# Mutating a minibinder against a Streptomyces DUF7221 protein

The target was a DUF7221 family queuine tRNA-ribosyltransferase-like protein from Streptomyces, possibly a single domain of it: MRFYLTTHKKHWLRETAVPLFLKSEHLAGAVKRLRAIGRYAVDSGGFSELQRHGRWTRTPRQYVEDLRRIWEHVGPYDWAAGQDWMCEDLIIHGGTAGPLTFVGTHLSVAEHHRRTVHNFLELRSMAPELRIIPTLQG

The starting design was a 76-residue minibinder: GDRLEEEQRERPVTLDGEPVTKLIARVIKRDADGNVVASLQGTLYYRDDFSVVRAVASESEDATDDVPVEGYAFVD

Predicted starting complex, target first:
């Protein structure tokens, strides 16, 4: 089993070989000299997308373009998360949690599942060479 | 120059009445004087079949600053 440490700071990629988990948005603008010395995996940033916008604002094509750029400039990653639709109550219905405001998707859990599967299949079709994996949702 | 300390340990625990394995992974960056200048930590609770029950992470650019983040595990 491999545990990937989540970080918002991309400088760890060139400093530690401990496996890391980073959002694609933090890596998409990476300069050519940011090379991972260890293993890492890419987070699609879906929690923040749904929290702030109630929907995905990045298309599967845009995400694949980012994933390919990251592969080229940062290096091979072990896997990348799909563009998932989380089913947490705050994600769906909206509300507040501490400083965070959730706008809500206002869709059914079944619709979240359908969109998650649809996005996953579209990503796999566009980029069969990339190890894009689904996350499990409750 | 700065030094890295990397640590990983596991132990059995009980979480909400369920026996699980608690894994802690940590990276600590120290300056030449031994002061912590950055740290990254993750805690994972998982079952014997490697299914994840809970994952928690924290990160600091100062020894007194913790930023909670999500941690993830992948089984090969």
């Amino acid at each position: 089993m491999r545990f990937y440490l989540t970080t918002h700071k991309k400088h760890w990629l060139r400093e530690t070989a401990v496996p890391l988990f980073l959002k694609s948005e933090h890596l998409a603008g990476a300069v050519k000299r940011l090379r991972a010395i260890g293993r890492y995996a890419v987070d699609s940033g879906g929690f923040s997308e749904l929290q702030r916008h109630g929907r995905w604002t990045r298309t599967p094509r845009q995400y694949v373009e980012d994933l390919r750029r990251i592969w080229e400039h940062v290096g091979p990653y072990d896997w990348a998360a799909g563009q998932d639709w989380m089913c947490e109550d705050l994600i769906i219905h909206g509300g507040t949690a501490g400083p965070l405001t959730f706008v809500g998707t206002h869709l059914s859990v079944a619709e979240h599942h359908r969109r998650t599967v649809h996005n996953f299949l579209e990503l796999r079709s566009m980029a069969p060479e990339l190890r894009i994996i689904p996350t499990l949702q409750g | 120059g700065d030094r890295l300390e990397e640590e990983q340990r596991e132990r059995p625990v009980t979480l909400d009445g369920e026996p699980v394995t608690k894994l802690i992974a940590r990276v600590i960056k120290r300056d030449a004087d031994g002061n912590v200048v950055a740290s990254l930590q993750g805690t994972l609770y998982y079952r014997d079949d490697f299914s994840v029950v809970r994952a928690v992470a924290s990160e600091s650019e100062d020894a007194t600053d913790d930023v909670p983040v999500e941690g993830y595990a992948f089984v090969d």

All structures and binding outcomes here were predicted computationally, and none was measured experimentally.

## The site

The site lay mostly at the target's N-terminal end. It included Met1, a strand from Arg2 to Leu5, a polar loop from Thr6 to Lys9, and a helix carrying His11, Trp12 and Glu15. The target's Thr16, Val18, Phe21 and Trp79 lay nearby.

The starting binder presented a sheet to this surface. Its Leu23, Ala25 and Leu44 packed against the target's Phe3, while its Val27, Ala38 and Leu40 met the target's Trp12. Binder Glu6, Lys29, Glu59, Glu61 and Asp76 supplied hydrogen bonds or salt bridges. Each round mutated the template, meaning the best binder so far, and was compared with it.

## Round 1: Leu23Ile + Glu59Arg

This pair weakened the modelled interaction, so the starting design remained the template. In binder strand 2, Ile23 packed against the target's Phe3 as leucine had. In strand 4, Glu59 had hydrogen-bonded to the target's Thr7, Trp12 and His8 backbone, whereas Arg59 found no stable partner. Arginine cannot replace a carboxylate as a hydrogen-bond acceptor and may be repelled by the target's Lys9, making it the likelier cause.

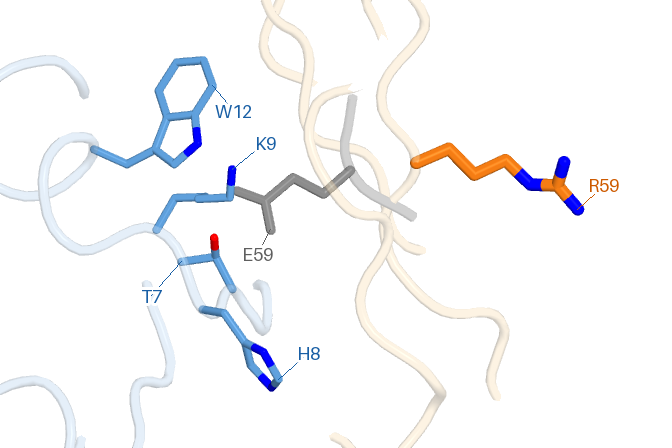
Glu59Arg beside the target's Thr7, His8, Lys9 and Trp12, with the old side chain gray, the new one orange and target residues blue. Dashes in these pictures mark polar contacts in a single prediction; only those that persist from model to model count as bonds in the text.

## Round 2: Gln41Glu + Ala55Gln + Tyr72Arg + Phe74Val

The modelled interaction became stronger, and this variant became the template. In binder strand 5, Tyr72 and Phe74 had only grazed the target. Arg72 and Val74 formed backbone hydrogen bonds with the target's Tyr4 and Arg2, respectively, as paired strands do. Arg72 also packed against the target's Phe21 and Trp79, and Val74 against its Tyr4 and Trp79.

Valine favors strands, and arginine's long, flexible side chain can lie along aromatic rings, so removing two bulky rings may have let the backbones meet. Binder Glu41 and Gln55 made only glancing contacts, although no mutation was tested alone.

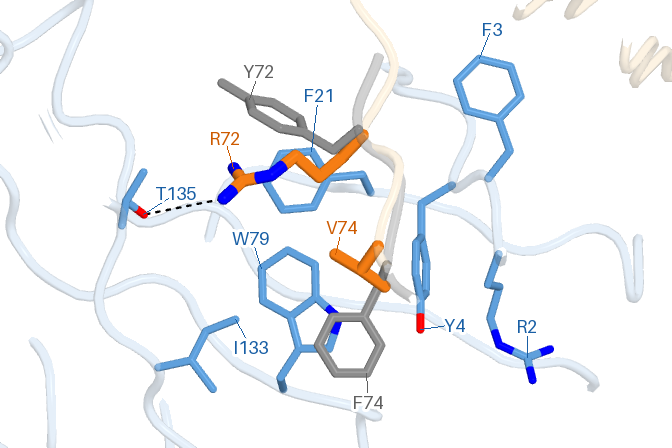
Tyr72Arg + Phe74Val, with target residues including Arg2, Tyr4, Phe21 and Trp79.

## Round 3: Glu70Asn + Val75Pro

The modelled interaction was essentially unchanged, and the template was kept. Both positions lay in binder loops. Asn70 preserved Glu70's backbone hydrogen bond to the target's Thr6, and Pro75, like valine, only brushed the target's Met1. Binder Asp76 traded its salt bridge with the target's Arg2 for packing and a backbone hydrogen bond at Met1.

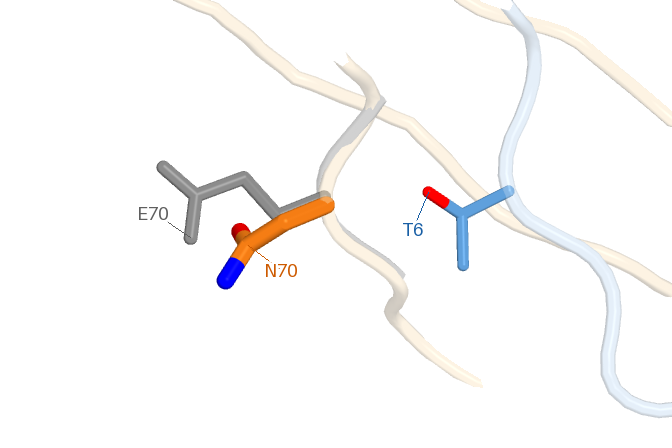
Glu70Asn beside the target's Thr6.

## Round 4: Leu44Pro + Glu59Val + Arg72Ser + Asp76Glu

These mutations left the modelled interaction much weaker and were discarded. The binder could not be placed reliably, so its new contacts were unknown. In strand 3, Leu44 had covered the target's Met1 and Phe3, and proline, lacking a backbone NH, may have disrupted the sheet. Val59 could not supply glutamate's hydrogen bonds, Ser72 was probably too short to replace arginine's packing, and Glu76 lengthened the partner of the target's Arg2.

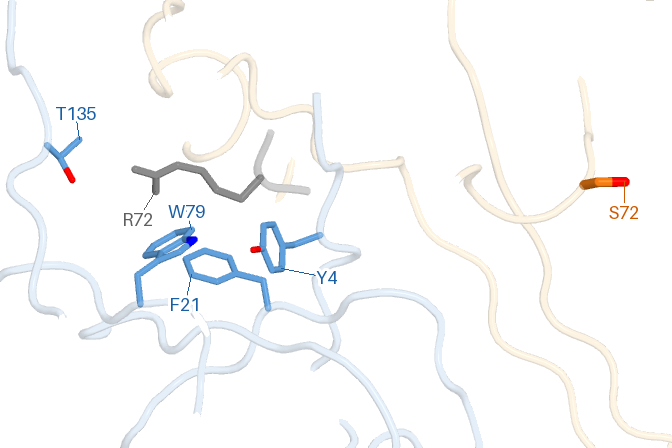
Arg72Ser, with the variant laid onto the earlier design's pose, near the target's Tyr4, Phe21, Trp79 and Thr135.

## Round 5: Leu40Glu + Leu44Phe + Gln55His + Glu61Leu

A large weakening of the modelled interaction ruled out this set, and no dependable pose emerged. Binder Leu40 had nestled against the target's Leu5, Thr7 and Trp12, a largely nonpolar spot where a charge would probably be costly. Leu61 could not reproduce Glu61's hydrogen bond to the target's His11. The new rings at binder positions 44 and 55 may also have crowded the target's Phe3.

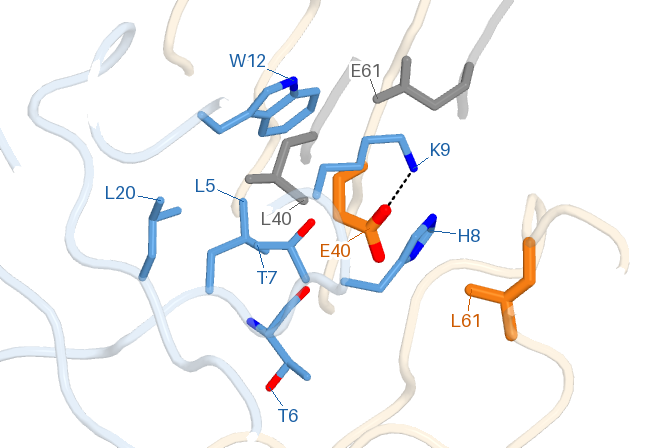
Leu40Glu + Glu61Leu, with target residues including Leu5, Thr7, Lys9 and Trp12.

## Round 6: Phe50Lys + Glu70Asn

The template stayed, because the modelled interaction weakened sharply. Phe50, in a binder loop, had packed against the target's Met1, but neither Lys50 nor Asn70 held a steady contact. The binder shifted, losing its backbone bonds from position 70 to the target's Thr6 and from Arg72 to Tyr4. Since Asn70 had been tolerated in round 3, replacing a hydrophobic ring with a charge was the more plausible cause.

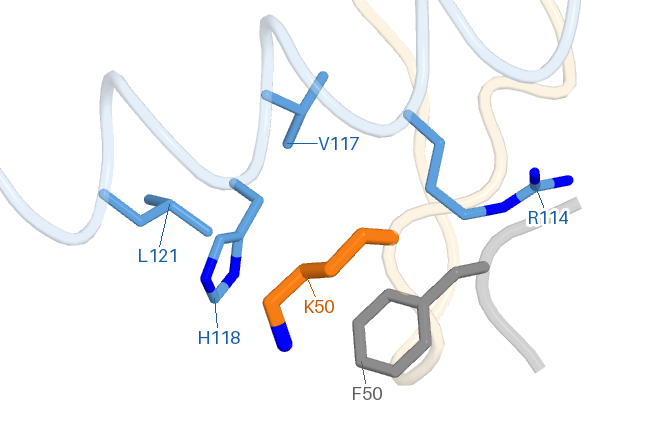
Phe50Lys, with the old binder laid onto the new pose, near the target's Arg114, Val117, His118 and Leu121.

## Round 7: Glu41Asp + Gly42Ala + Glu59Arg + Arg72Phe

With these mutations the modelled interaction was far weaker, and they were dropped. The pose was too uncertain to assign contacts. Binder positions 41 and 42, in strand 3, had only skimmed the target's Leu5. Arg59 again removed the carboxylate facing the target's polar loop, while Phe72 restored a ring where tyrosine had made little contact. Either could have contributed.

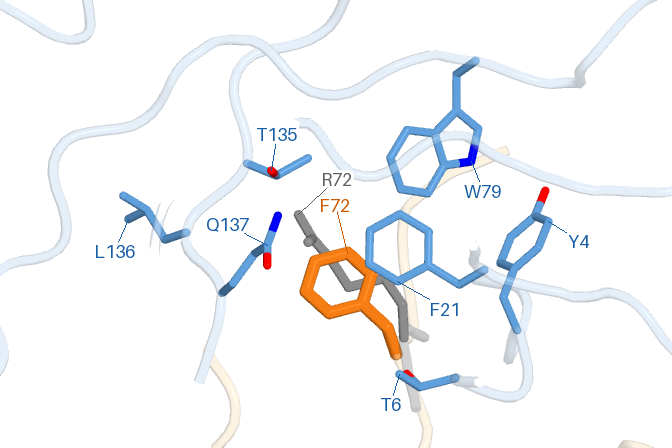
Arg72Phe, with target residues including Tyr4, Thr6, Phe21 and Trp79.

## Round 8: Glu59Arg + Glu61Met + Glu70Asp + Val74Ile

This combination also weakened the modelled interaction greatly and was set aside. Binder Arg59, Met61 and Asp70 had no lasting contacts, whereas the glutamates had engaged the target from Thr6 to His11. Ile74 packed against the target's Phe21 and Trp79 but lacked valine's backbone bond to Arg2. A new bond from binder Ser58 to the target's Thr6 backbone apparently could not compensate.

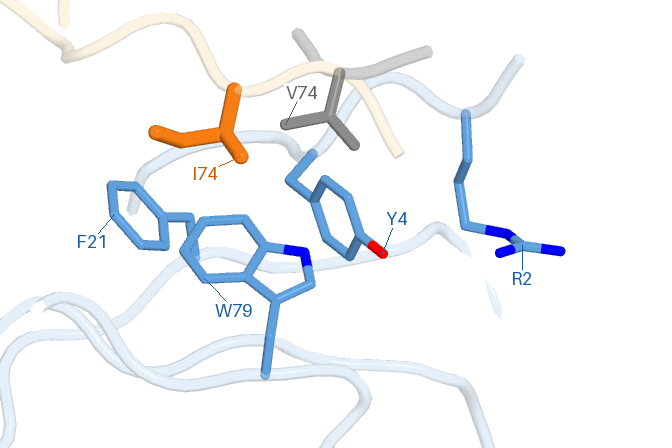
Val74Ile among the target's Arg2, Tyr4, Phe21 and Trp79.

## Round 9: Gly42Ser + Glu70Asp

The modelled interaction got weaker, leaving the template in place. Binder Ser42 packed against the target's Leu5, which glycine had hardly reached. However, the pose moved, and binder positions 70, 72 and 74 lost their backbone bonds to the target's Thr6, Tyr4 and Arg2. Added bulk at 42 or an altered loop at 70 may have pulled the strands apart.

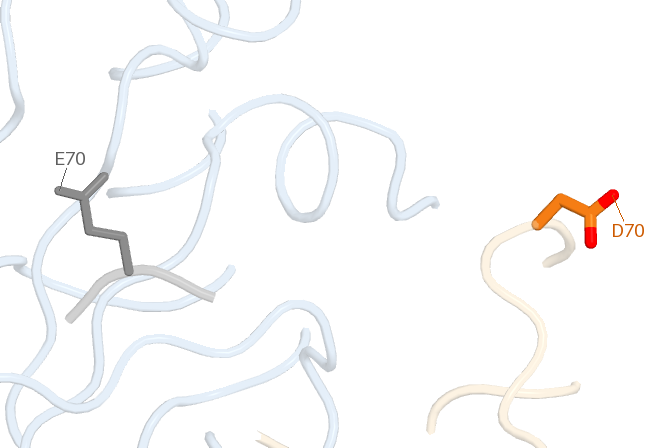
Glu70Asp, with the old binder laid onto the new pose and no target residue close enough to draw.

## Round 10: Thr43Ile + Val75Pro

Together these strengthened the modelled interaction, and both were carried forward. Ile43, in binder strand 3, only brushed the target's Phe3, as threonine had, and Pro75 remained at the fringe of Met1. Binder Asp76 switched from the target's Arg2 side chain toward Met1, but that had also happened in round 3 without benefit. The contacts therefore did not explain the gain, though isoleucine may have steadied the sheet.

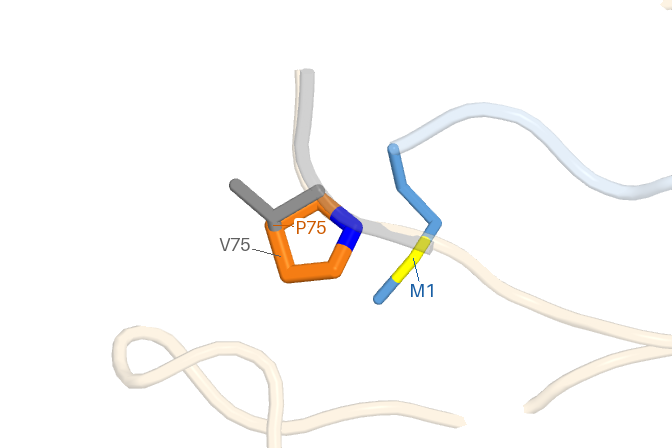
Val75Pro beside the target's Met1.

## Round 11: Leu44Val + Ala73Tyr

The modelled interaction was much weaker than the new template's, so neither mutation was kept. The shorter Val44 still reached the target's Phe3 but no longer Met1. In strand 5, Ala73 had lightly touched the target's first residues, whereas Tyr73 made no steady contact and may have been too large to fit. Binder Glu6 also lost contacts with the target's Thr16 and Ala17.

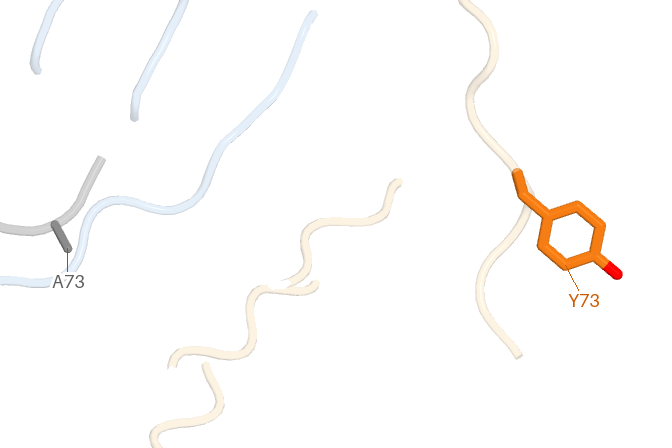
Ala73Tyr, with the old binder laid onto the new pose and no target residue near enough to draw.

## Round 12: Ser39Ala + Val56Thr

This pair gave a weaker modelled interaction and was not retained. In binder strand 3, position 39 grazed the target's Trp12 before and after, and in strand 4, position 56 had no stable contact either way. Binder Leu4 left the target's Glu15 while Leu40 gained packing on Leu5, changes that offered no clear explanation.

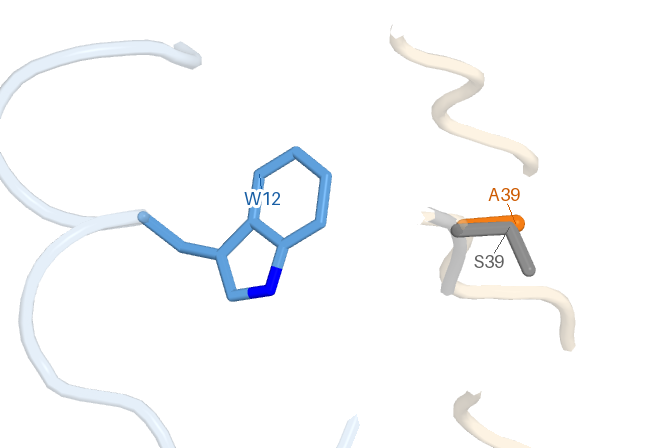
Ser39Ala near the target's Trp12.

## Round 13: Val69Thr + Glu70Asn

These loop mutations greatly weakened the modelled interaction, and the template stood. Binder Val69 had packed against the target's Thr6, but Thr69 scarcely reached it. Asn70 kept its backbone bond, while binder Leu44 lost the target's Met1 and Glu59 lost a hydrogen bond to His8. Given round 3, exchanging valine's methyl for a polar hydroxyl was the likelier problem.

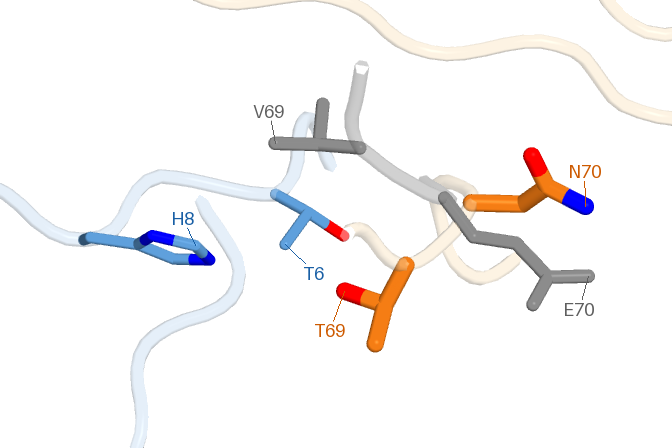
Val69Thr + Glu70Asn beside the target's Thr6 and His8.

## Round 14: Leu40Phe + Tyr46Lys + Val74Leu + Asp76Ser

The variant was rejected for a far weaker modelled interaction. Binder Phe40 kept leucine's contacts with the target's Thr7 and Trp12 and added Leu5 and Leu20. Yet the pose shifted, Lys46 largely lost tyrosine's packing on the target's Met1, and Leu74 and Ser76 disengaged from the target. Extra packing in one spot apparently could not offset releasing the target's N-terminus.

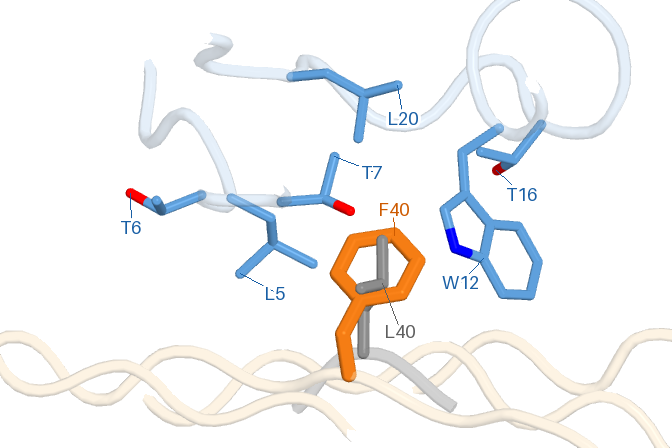
Leu40Phe, with target residues including Leu5, Thr7, Trp12 and Leu20.

## Round 15: Glu6Lys + Gln55Gly + Glu61Lys + Arg72Leu

Here the modelled interaction weakened greatly, and the template was unchanged. In binder strand 1, Lys6 kept packing on the target's Val18 but lost glutamate's hydrogen bonds to Thr16 and Ala17. Lys61 abandoned the target's Lys9 and His11, plausibly through charge repulsion. In the shifted pose, Gly55 lost the target's Phe3, and Leu72 made only glancing contacts, without the backbone bond to Tyr4.

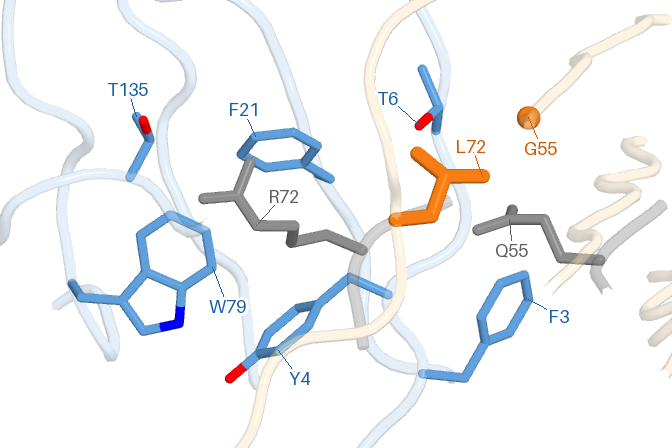
Arg72Leu + Gln55Gly, with target residues including Phe3, Tyr4, Phe21 and Trp79.

## Round 16: Leu4Val + Arg26Leu

A weaker modelled interaction meant that this pair was dropped. In binder strand 1, Leu4 had packed against the target's Glu15, which the shorter valine only grazed. In strand 2, Leu26 lost arginine's faint contacts with the target's Leu5 and Val18. The pose moved and binder Glu6 lost contacts with the target's Thr16 and Ala17, suggesting a loosened edge of the interface.

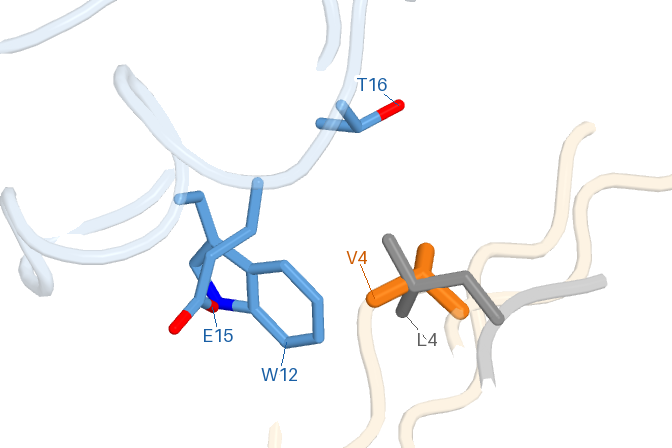
Leu4Val near the target's Trp12, Glu15 and Thr16.

## The final design

The best design was the round 10 template: GDRLEEEQRERPVTLDGEPVTKLIARVIKRDADGNVVASLEGILYYRDDFSVVRQVASESEDATDDVPVEGRAVPD

It carried Gln41Glu + Thr43Ile + Ala55Gln + Tyr72Arg + Phe74Val + Val75Pro. Its modelled interaction was far stronger than the starting design's, and its interface was predicted with confidence.

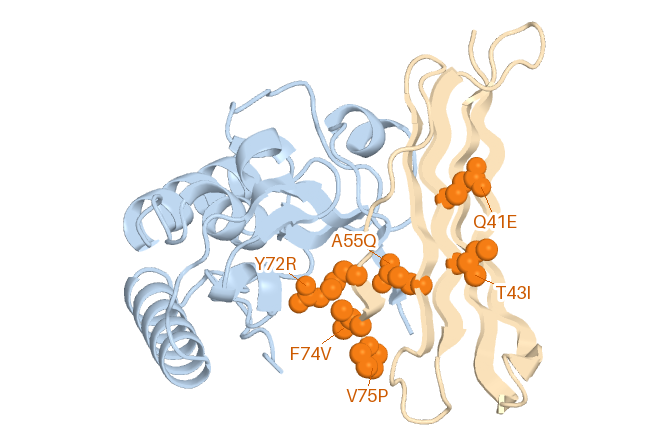
The final complex, with the target pale blue, the binder pale orange and side chains that differ from the start as orange spheres.

## What this target wanted from a binder

The predictions favored backbone pairing with the target's Arg2 and Tyr4, with binder Arg72 and Val74 lying against the nearby aromatic rings. They also favored hydrophobic cover: binder Leu23, Leu44, Tyr46 and Phe50 around the target's Met1 and Phe3, Val27, Ala38 and Leu40 around Trp12, and Val69 at Thr6. Acidic side chains suited the polar edges, with binder Glu59 and Glu61 facing the target from Thr7 to His11, Glu6 at Thr16, and Asp76 at the N-terminus.

The predictions disfavored variants that reversed those glutamates' charges, put charges in the hydrophobic patches, shortened Leu4 or Leu44, or added bulk at binder positions 42 and 73. Since mutations always came in groups, these preferences remained inferences, and a gained contact did not rescue any variant that lost the strand pairing.